User: Which surface does this antibody Fv cover on its target, a stage 0 sporulation protein A homolog from Acetobacterium?

Target sequence, possibly a single domain: MNNQIACYIADDSSLIRKIMSGICDEMGLSVLAEYENGDSMYESLTMLERTSPDVIFLDINMPGRSGKDLLDLLLDLNPEFIIIIVSSVDDTLLIKECLELGASNFIHKNTGKNAMKEIITTTLKNNGLV

Starting heavy and light chains: VH: QVQLQQSRAELARPGASVKMSCKASGYNFTLHAIQWVKQRPGQALEWIGYILLFAGIKKNNQKFKDKATLTADKSSSTAYMQLSSLTSDDSAVYYCARYDELDAYWGQGTTLTVSS VL: DIVLTQSPAILSVTPGDSVSLSCRASQSVDIDLHWYQQRSHESPRLLITYAEHRASGIPSRFSGNGSGTDFTLNINSVETEDFGMYFCQQESSDPDTFGGGTKLEIK

The predicted pose of the binder on its target:
């Protein structure tokens, strides 16, 4: 039986969601859901509408709730979520704050796909999933 | 404004080493990978590798793993590439670049000439 | 390594002509195919990213299409500043690779 790592992608850019889902396909990860905003993802998770993910790719620059507040809410919901921030933010202090709050890693949206895969692989290894 | 300023042209003898620089400005240097690319006259570009300080990763094309060493200095926002054991095949223009989703930023290139 | 084969090697045209440049990958790169222009003695300039998305500041006469292994760069109504080299790049598989290029020259 194949135990695929399950993922959610939350980003308001259809291009970014397509790039990330393509990376997941190439790495053998299963994308269970995609969301255009973090609030709809959080609502879906609290309502248990679908299988919970192992990994969440989260853009912190989406409309609505601040990315730090959303990160905090997600980890309160399940502290085992592996949250990888995928964002165009160039504010190193904000990124470090997200990591201190419990985000597992960070990928800048302008990172090349090979470097993105490397960061994802390292994150999965550090969390015992591969 | 994102800019990548590369060091001046190099003339070297076979067997020597050279170290080129790529100084970045206009963005948060540590958050973006710096790519290195080789272009010999009349030939296709060859990807050498990248360095990404924030993630603590770097990677070389296997073809260049014993040829090129990539480093970077956060305090000066400068990436470096050292080429070792030079041969005439190393004569080329070398570019540093930062990829972007809707843009790419390239340095002006550093020409290396290896001659005896 | 993924080999990118560009055709034609040379394309001779008159300003105002419309042209298509081909890039074929030896295995699927999905949409991870990017087009660059390089004029004589200049650094590469990104034209199209992820097969069809124009880079910032690129005129609408440039467009791209394709997925998988077959990709096309279209230039509608070539202008005099468009002459030079055009090459494709893939970032889908390690190592990144580049095509050998198509030279667009005046007829």
């Amino acid at each position: 039986m194949n135990n695929q790592i399950a993922c959610y992608i939350a980003d308001d850019s259809s291009l970014i969601r397509k790039i990330m889902s393509g990376i997941c396909d190439e790495m053998g990860l299963s994308v269970l859901a995609e969301y255009e905003n973090g609030d709809s993802m959080y609502e879906s998770l609290t309502m248990l509408e679908r299988t919970s993910p192992d990994v969440i790719f989260l853009d912190i620059n989406m409309p609505g709730r601040s990315g730090k507040d959303l990160l905090d809410l997600l980890l309160d919901l399940n502290p085992e979520f592996i949250i990888i921030i995928v964002s165009s933010v160039d504010d190193t202090l904000l990124i470090k704050e997200c990591l201190e709050l419990g985000a597992s890693n960070f990928i800048h949206k302008n990172t090349g796909k090979n470097a993105m895969k490397e960061i994802i692989t390292t994150t999965l290894k550090n969390n015992g999933l591969v | 404004q994102v800019q990548l300023q590369q060091s001046r042209a190099e003339l070297a003898r076979p067997g020597a080493s050279v170290k080129m620089s790529c100084k970045a400005s206009g963005y948060n240097f540590t958050l973006h990978a710096i790519q290195w690319v080789k272009q010999r006259p009349g030939q296709a570009l060859e990807w050498i590798g990248y360095i990404l300080l924030f993630a603590g990763i770097k990677k070389n094309n296997q073809k260049f793993k014993d040829k090129a060493t990539l480093t970077a200095d956060k305090s000066s926002s400068t990436a470096y590439m050292q080429l070792s054991s030079l041969t005439s095949d190393d004569s080329a223009v070398y570019y540093c670049a930062r990829y972007d989703e809707l843009d790419a930023y390239w340095g002006q290139g550093t020409t290396l000439t290896v001659s005896s | 390594d993924i080999v990118l084969t560009q055709s034609p090697a040379i394309l001779s045209v008159t300003p105002g002509d419309s042209v298509s440049l081909s890039c074929r990958a030896s295995q699927s790169v999905d949409i991870d195919l990017h087009w660059y222009q390089q004029r004589s003695h200049e650094s590469p300039r990104l034209l199209i990213t992820y097969a069809e998305h124009r880079a910032s500041g690129i005129p609408s006469r440039f467009s791209g299409n394709g997925s998988g292994t077959d990709f096309t760069l279209n230039i509608n109504s070539v202008e005099t500043e468009d002459f030079g080299m055009y090459f494709c790049q893939q970032e889908s598989s390690d190592p990144d690779t580049f095509g050998g290029g198509t030279k667009l020259e005046i007829k």

Advisor: It covers helix residues Leu15 to Ile19, a patch around Asp90, Ile95 and Phe106, and the loop and helix from Lys109 to Ile119. Antibody residues are marked heavy or light, unmarked residues are the target's, and numbering is sequential along each chain. All structures and binding outcomes here are computed, not measured.

User: Will the target be bound less tightly after heavy H32R + light D32Y + light Y50L?

Advisor: No, about equally tightly in the prediction, so the starting design remains the baseline. Heavy Arg32 keeps the contact with His108 but loses the hydrogen bond to Asp90. Light Tyr32 rests against Lys113 without aspartate's salt bridge, and light Leu50 still covers Leu15 and Ile19. A new salt bridge from heavy Lys59 to Glu118 may help offset the losses.

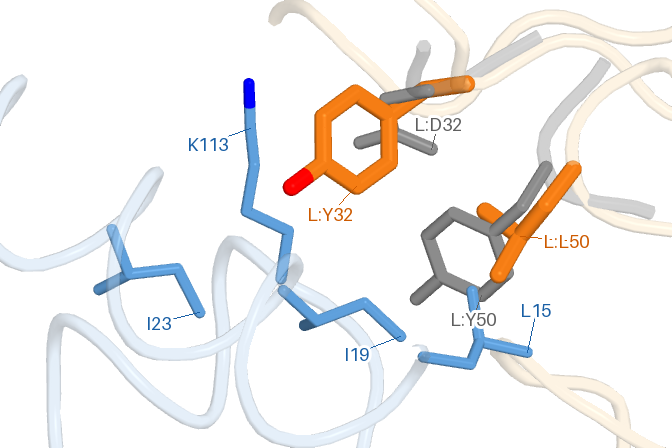
Light D32Y and Y50L near Leu15, Ile19 and Lys113, with old side chains gray, new ones orange and target residues blue. These views use one predicted model apiece and draw its polar contacts as dashes; the discussion ignores those that don't recur across predictions.

User: What's the binding verdict on light I31F?

Advisor: Indifferent: no real difference is predicted, and the baseline stays. In CDR-L1, isoleucine lies against Lys18. The larger ring also reaches Ile19, with no evident benefit.

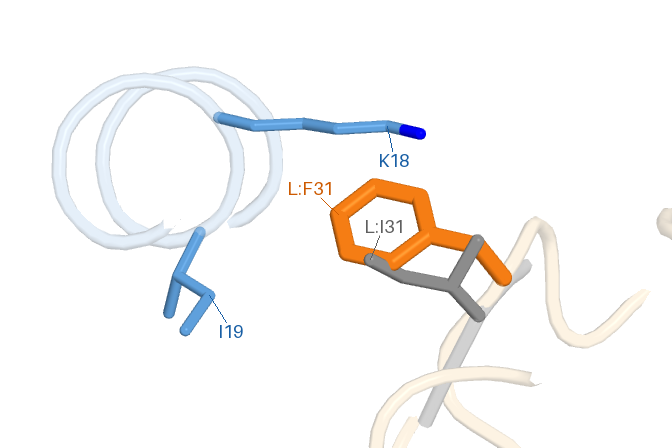
Light I31F beside Lys18 and Ile19.

User: In short, what is the expected effect of heavy E101I?

Advisor: It is expected to enhance binding, and it becomes the baseline. Both side chains at this CDR-H3 position pack against Ile16 and Lys109, and the backbone hydrogen bond to Asn110 persists. The gain probably comes from chemistry: glutamate is costly to strip of water, whereas isoleucine suits Ile16 and the hydrocarbon stem of Lys109.

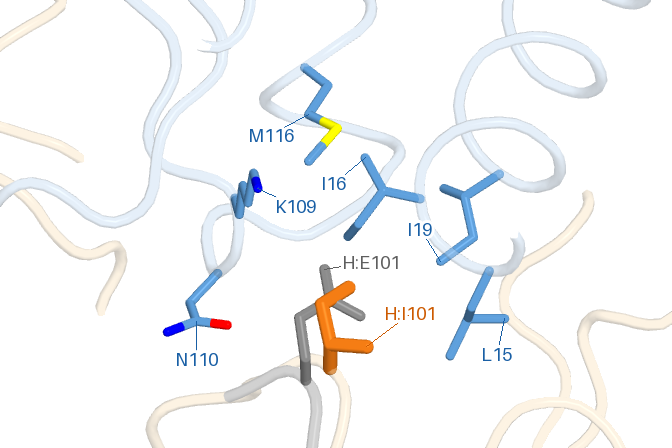
Heavy E101I among Leu15, Ile16, Ile19, Lys109, Asn110 and Met116.

User: Does heavy I57L loosen binding?

Advisor: No, predicted binding is about as tight, and the baseline holds. This CDR-H2 residue lies along the helix carrying Ala115, Glu118 and Ile119. Leucine gives up Ala115 but keeps the other two, which seems sufficient.

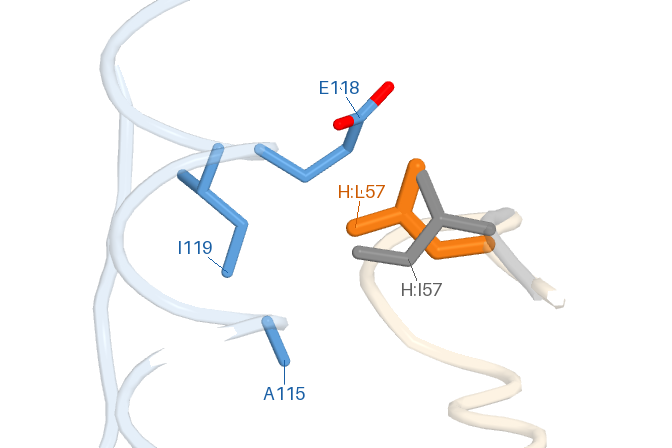
Heavy I57L against Ala115, Glu118 and Ile119.

User: What's the verdict on heavy Y99F?

Advisor: Indifferent in the model, so it is not kept. Either ring at this CDR-H3 position only grazes Asn110, suggesting that the hydroxyl does little for binding.

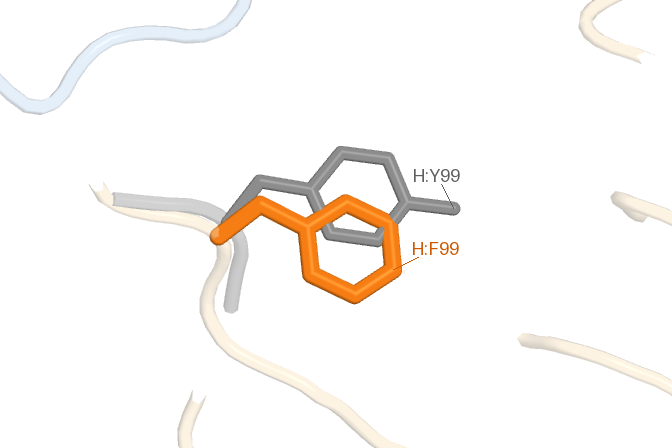
Heavy Y99F, with no target residue near enough to draw.

User: What should I expect from heavy F54V + heavy Y99P + light Y50D?

Advisor: Expect greatly diminished binding; the baseline stands. Heavy Phe54 in CDR-H2 reaches Ile95 and Phe106, while the shorter valine makes no lasting contact. Light Asp50 in CDR-L2 abandons Leu15 and Ile19 for a salt bridge with Lys113, and heavy Pro99 meets Gly112. Uncovering both hydrophobic patches is a plausible cause, though proline could also disturb its loop.

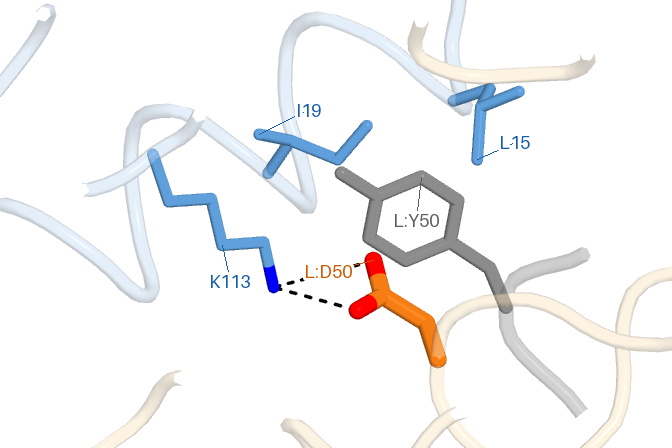
Light Y50D near Leu15, Ile19 and Lys113.

User: Is the target held less tightly after heavy L31Y + light E91Q + light S92H?

Advisor: Yes, far less tightly by prediction, so these are discarded. In CDR-H1, heavy Tyr31 keeps Ile95 and hydrogen-bonds to Thr92 but loses leucine's packing on Asp90. In CDR-L3, light Gln91 loses the hydrogen bond to the Lys113 backbone, while light His92 gains one to Glu26. Hydrogen bonds from heavy Asn28 to Asp90 and heavy Asp100 to Asn110 also disappear. The damage is spread out and cannot be pinned on one change.

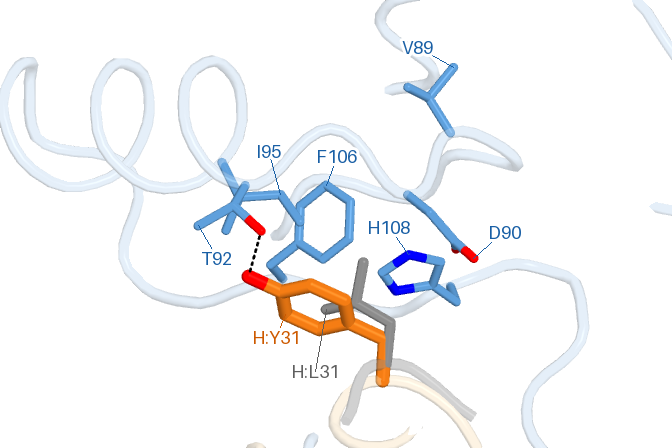
Heavy L31Y amid Val89, Asp90, Thr92, Ile95, Phe106 and His108.

User: What's the verdict on light D32Q + light S93A + light D94E?

Advisor: Favorable: stronger binding is predicted, and all three join heavy E101I in the baseline. In CDR-L1, light Asp32 forms a salt bridge with Lys113 but sits near the negative Glu26. Neutral glutamine still packs on Lys113, giving up both the bridge and the repulsion. In CDR-L3, light Glu94 reaches Asn114 more fully than aspartate, and light Ala93 just brushes it.

Light Ser92 also shifts its hydrogen bonding from Lys117 to Lys113, and heavy Lys59 pairs with Glu118, while light Asp96 loses its bond to Asn114. Charge relief and longer reach may both help, but the three changes share the credit.

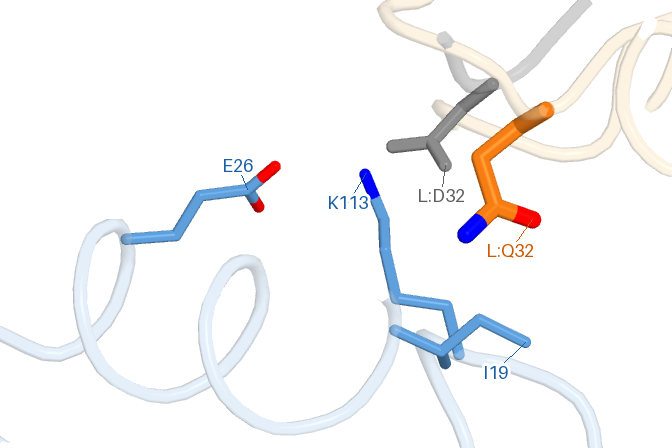
Light D32Q near Ile19, Glu26 and Lys113.

User: Briefly, what effect is expected from heavy F54W + heavy Y99R + light E94F?

Advisor: They are expected to diminish binding sharply, and the baseline is retained. Heavy Trp54 adds Leu99 to phenylalanine's contacts, heavy Arg99 remains marginal at Asn110, and light Phe94 still packs on Asn114. A hydrogen bond to Lys113 passes from light Ser92 to light Gln32. These modest shifts do not explain so large a drop.

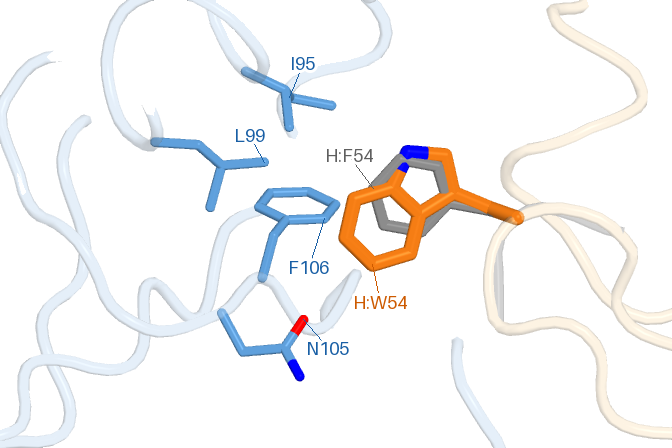
Heavy F54W beside Ile95, Leu99, Asn105 and Phe106.

User: Will binding be less tight with light S92D?

Advisor: No, about equally tight in the model, so serine stays. Aspartate turns the side-chain hydrogen bond with Lys113 into a salt bridge, but brings negative charge near Glu26 and loses a backbone bond to Asn114. The effects plausibly cancel.

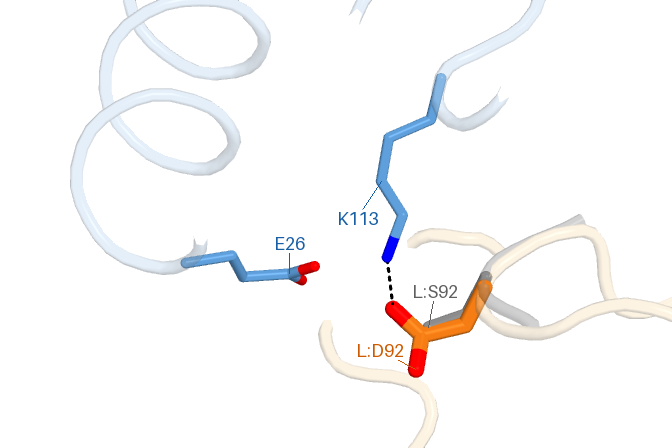
Light S92D with Glu26 and Lys113.

User: And the verdict on heavy Y27L + heavy L31S + heavy Y99F?

Advisor: Unfavorable: much weaker binding is predicted, and none is kept. Heavy Ser31 loses leucine's packing on Asp90 and Ile95. Heavy Leu27, like tyrosine, hardly meets Asp90, and heavy Phe99 gains a backbone hydrogen bond to Gly112. Heavy Asn28 and heavy His32 lose their hydrogen bonds to Asp90, and heavy Asn28 its bond to Thr92. Since heavy Y99F alone is neutral on an earlier baseline, the two CDR-H1 changes are the likelier culprits.

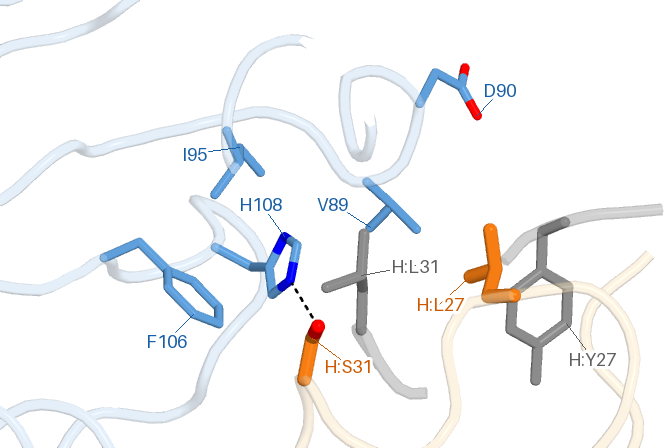
Heavy L31S and Y27L near Val89, Asp90, Ile95, Phe106 and His108.

User: What is the expected effect of heavy N28T + light E91D + light S92D?

Advisor: Essentially none is expected, so the baseline stays. Heavy Thr28 loses the hydrogen bond to Thr92 but preserves the one to the Asp90 backbone, which may matter more. Light Asp91 gains a backbone bond to Asn114, and light Asp92 again sits between attractive Lys113 and repulsive Glu26.

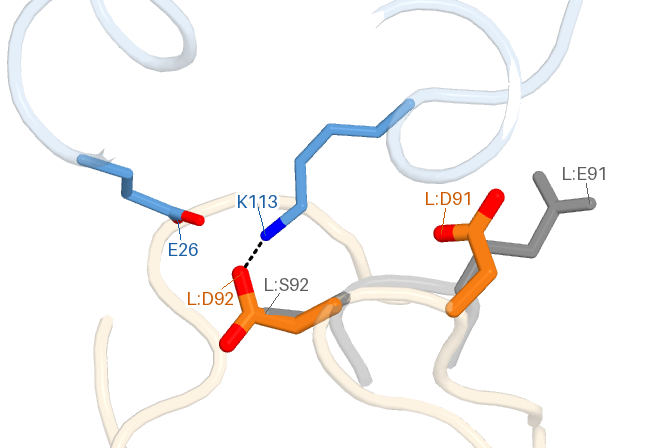
Light S92D and E91D near Glu26 and Lys113.

User: Is the target bound less tightly after heavy K59R?

Advisor: Yes, less tightly according to the prediction, so lysine stays. Both residues at this CDR-H2 position form a salt bridge with Glu118. Arginine's broader tip may fit less well, but the contacts show no clear cause.

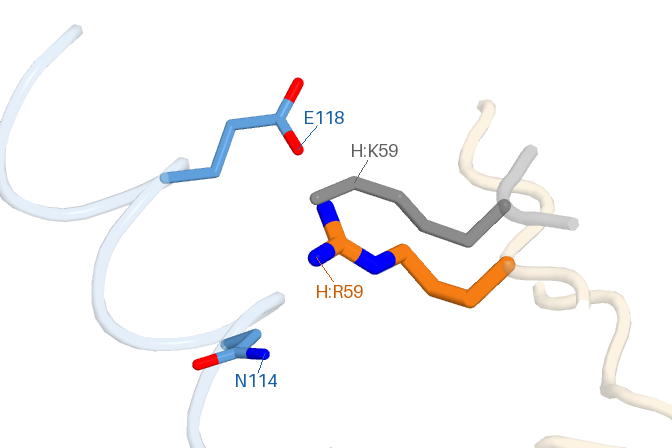
Heavy K59R near Asn114 and Glu118.

User: What's the verdict on heavy L31I + heavy Y99A + light Y50L?

Advisor: Unfavorable: predicted binding is weaker, and the baseline holds. Heavy Ile31 keeps leucine's contacts, heavy Ala99 loses its faint touch on Asn110, and light Leu50 holds Leu15 but not Ile19. Heavy Asp100 loses its hydrogen bond to Asn110, heavy Ile101 leaves Ile16, and heavy His32 no longer packs on Asp90. The ring at heavy position 99 may brace CDR-H3, though this combination cannot establish that.

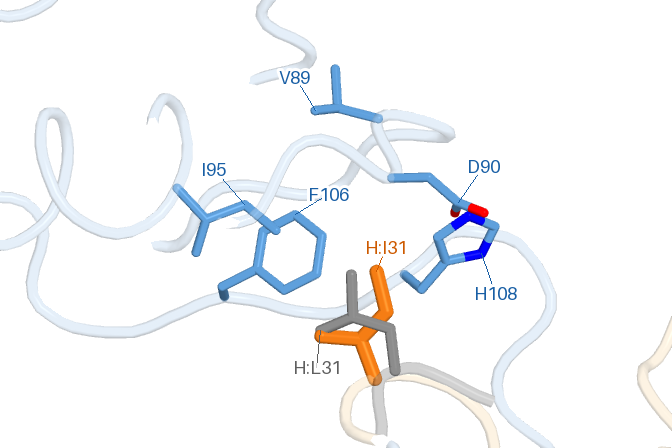
Heavy L31I near Val89, Asp90, Ile95, Phe106 and His108.

User: In short, what should heavy Y50Q do?

Advisor: It is expected to have no real effect, and tyrosine stays. The CDR-H2 ring packs on Ala115, which glutamine only skims, while light Glu91 gains a backbone hydrogen bond to Asn114. That packing appears dispensable here.

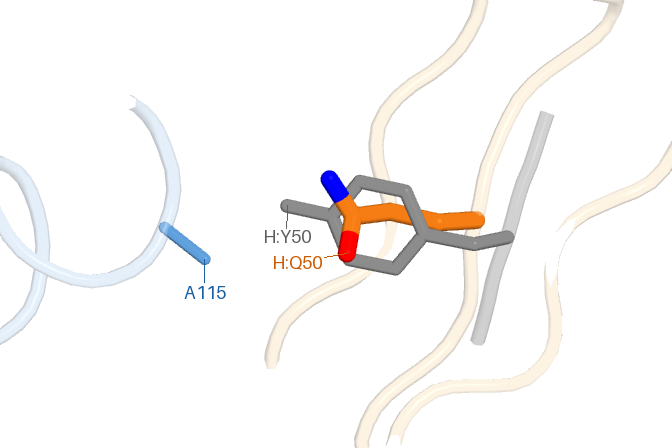
Heavy Y50Q beside Ala115.

User: Will the target be bound less tightly after heavy Y50H?

Advisor: Yes, far less tightly in the prediction, so the baseline stands. Histidine also only skims Ala115. Because glutamine gives up the same packing harmlessly, the contacts leave this drop unexplained.

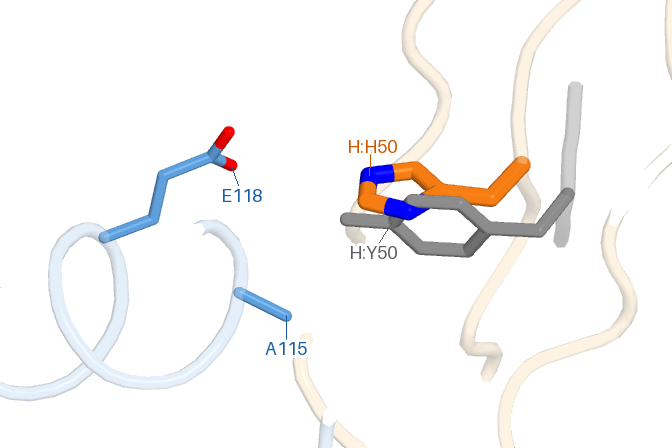
Heavy Y50H near Ala115 and Glu118.

User: Which design comes out best overall?

Advisor: The one with heavy E101I + light D32Q + light S93A + light D94E. It is predicted to bind far better than the start, with a confidently modelled interface.

Its sequences are: VH: QVQLQQSRAELARPGASVKMSCKASGYNFTLHAIQWVKQRPGQALEWIGYILLFAGIKKNNQKFKDKATLTADKSSSTAYMQLSSLTSDDSAVYYCARYDILDAYWGQGTTLTVSS VL: DIVLTQSPAILSVTPGDSVSLSCRASQSVDIQLHWYQQRSHESPRLLITYAEHRASGIPSRFSGNGSGTDFTLNINSVETEDFGMYFCQQESAEPDTFGGGTKLEIK

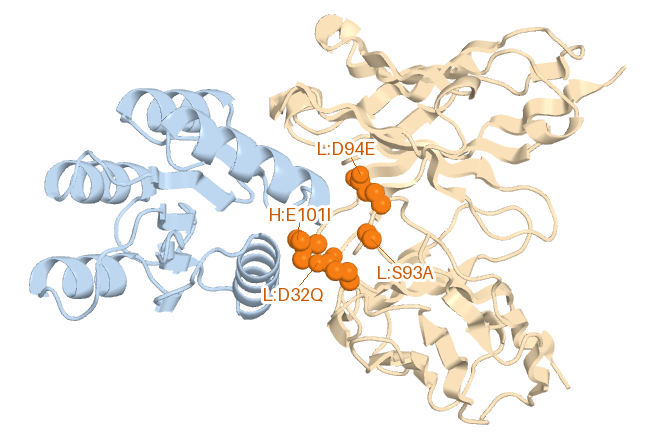
The whole final complex, with the target pale blue, the antibody pale orange and side chains that differ from the start as orange spheres.

User: So what does this target want from a binder?

Advisor: The predictions favor hydrophobic cover, most clearly isoleucine over glutamate at heavy position 101, against Ile16 and Lys109. They also support keeping heavy Phe54 on Ile95 and Phe106, heavy Leu31 on Asp90 and Ile95, and light Tyr50 on Leu15 and Ile19, although that evidence comes from combined changes. Heavy position 57 accepts isoleucine or leucine.

Among polar contacts, they favor hydrogen bonds from CDR-H1 to Asp90 and from heavy Asp100 to Asn110, with lysine at heavy position 59 facing Glu118. Light Gln32, Ala93 and Glu94 are favored as a set around Lys113 and Asn114.

They argue against histidine at heavy position 50, arginine at heavy position 59, and combinations that uncover the hydrophobic patches. Adding negative charge beside Lys113 brings no predicted gain, probably because Glu26 lies so close.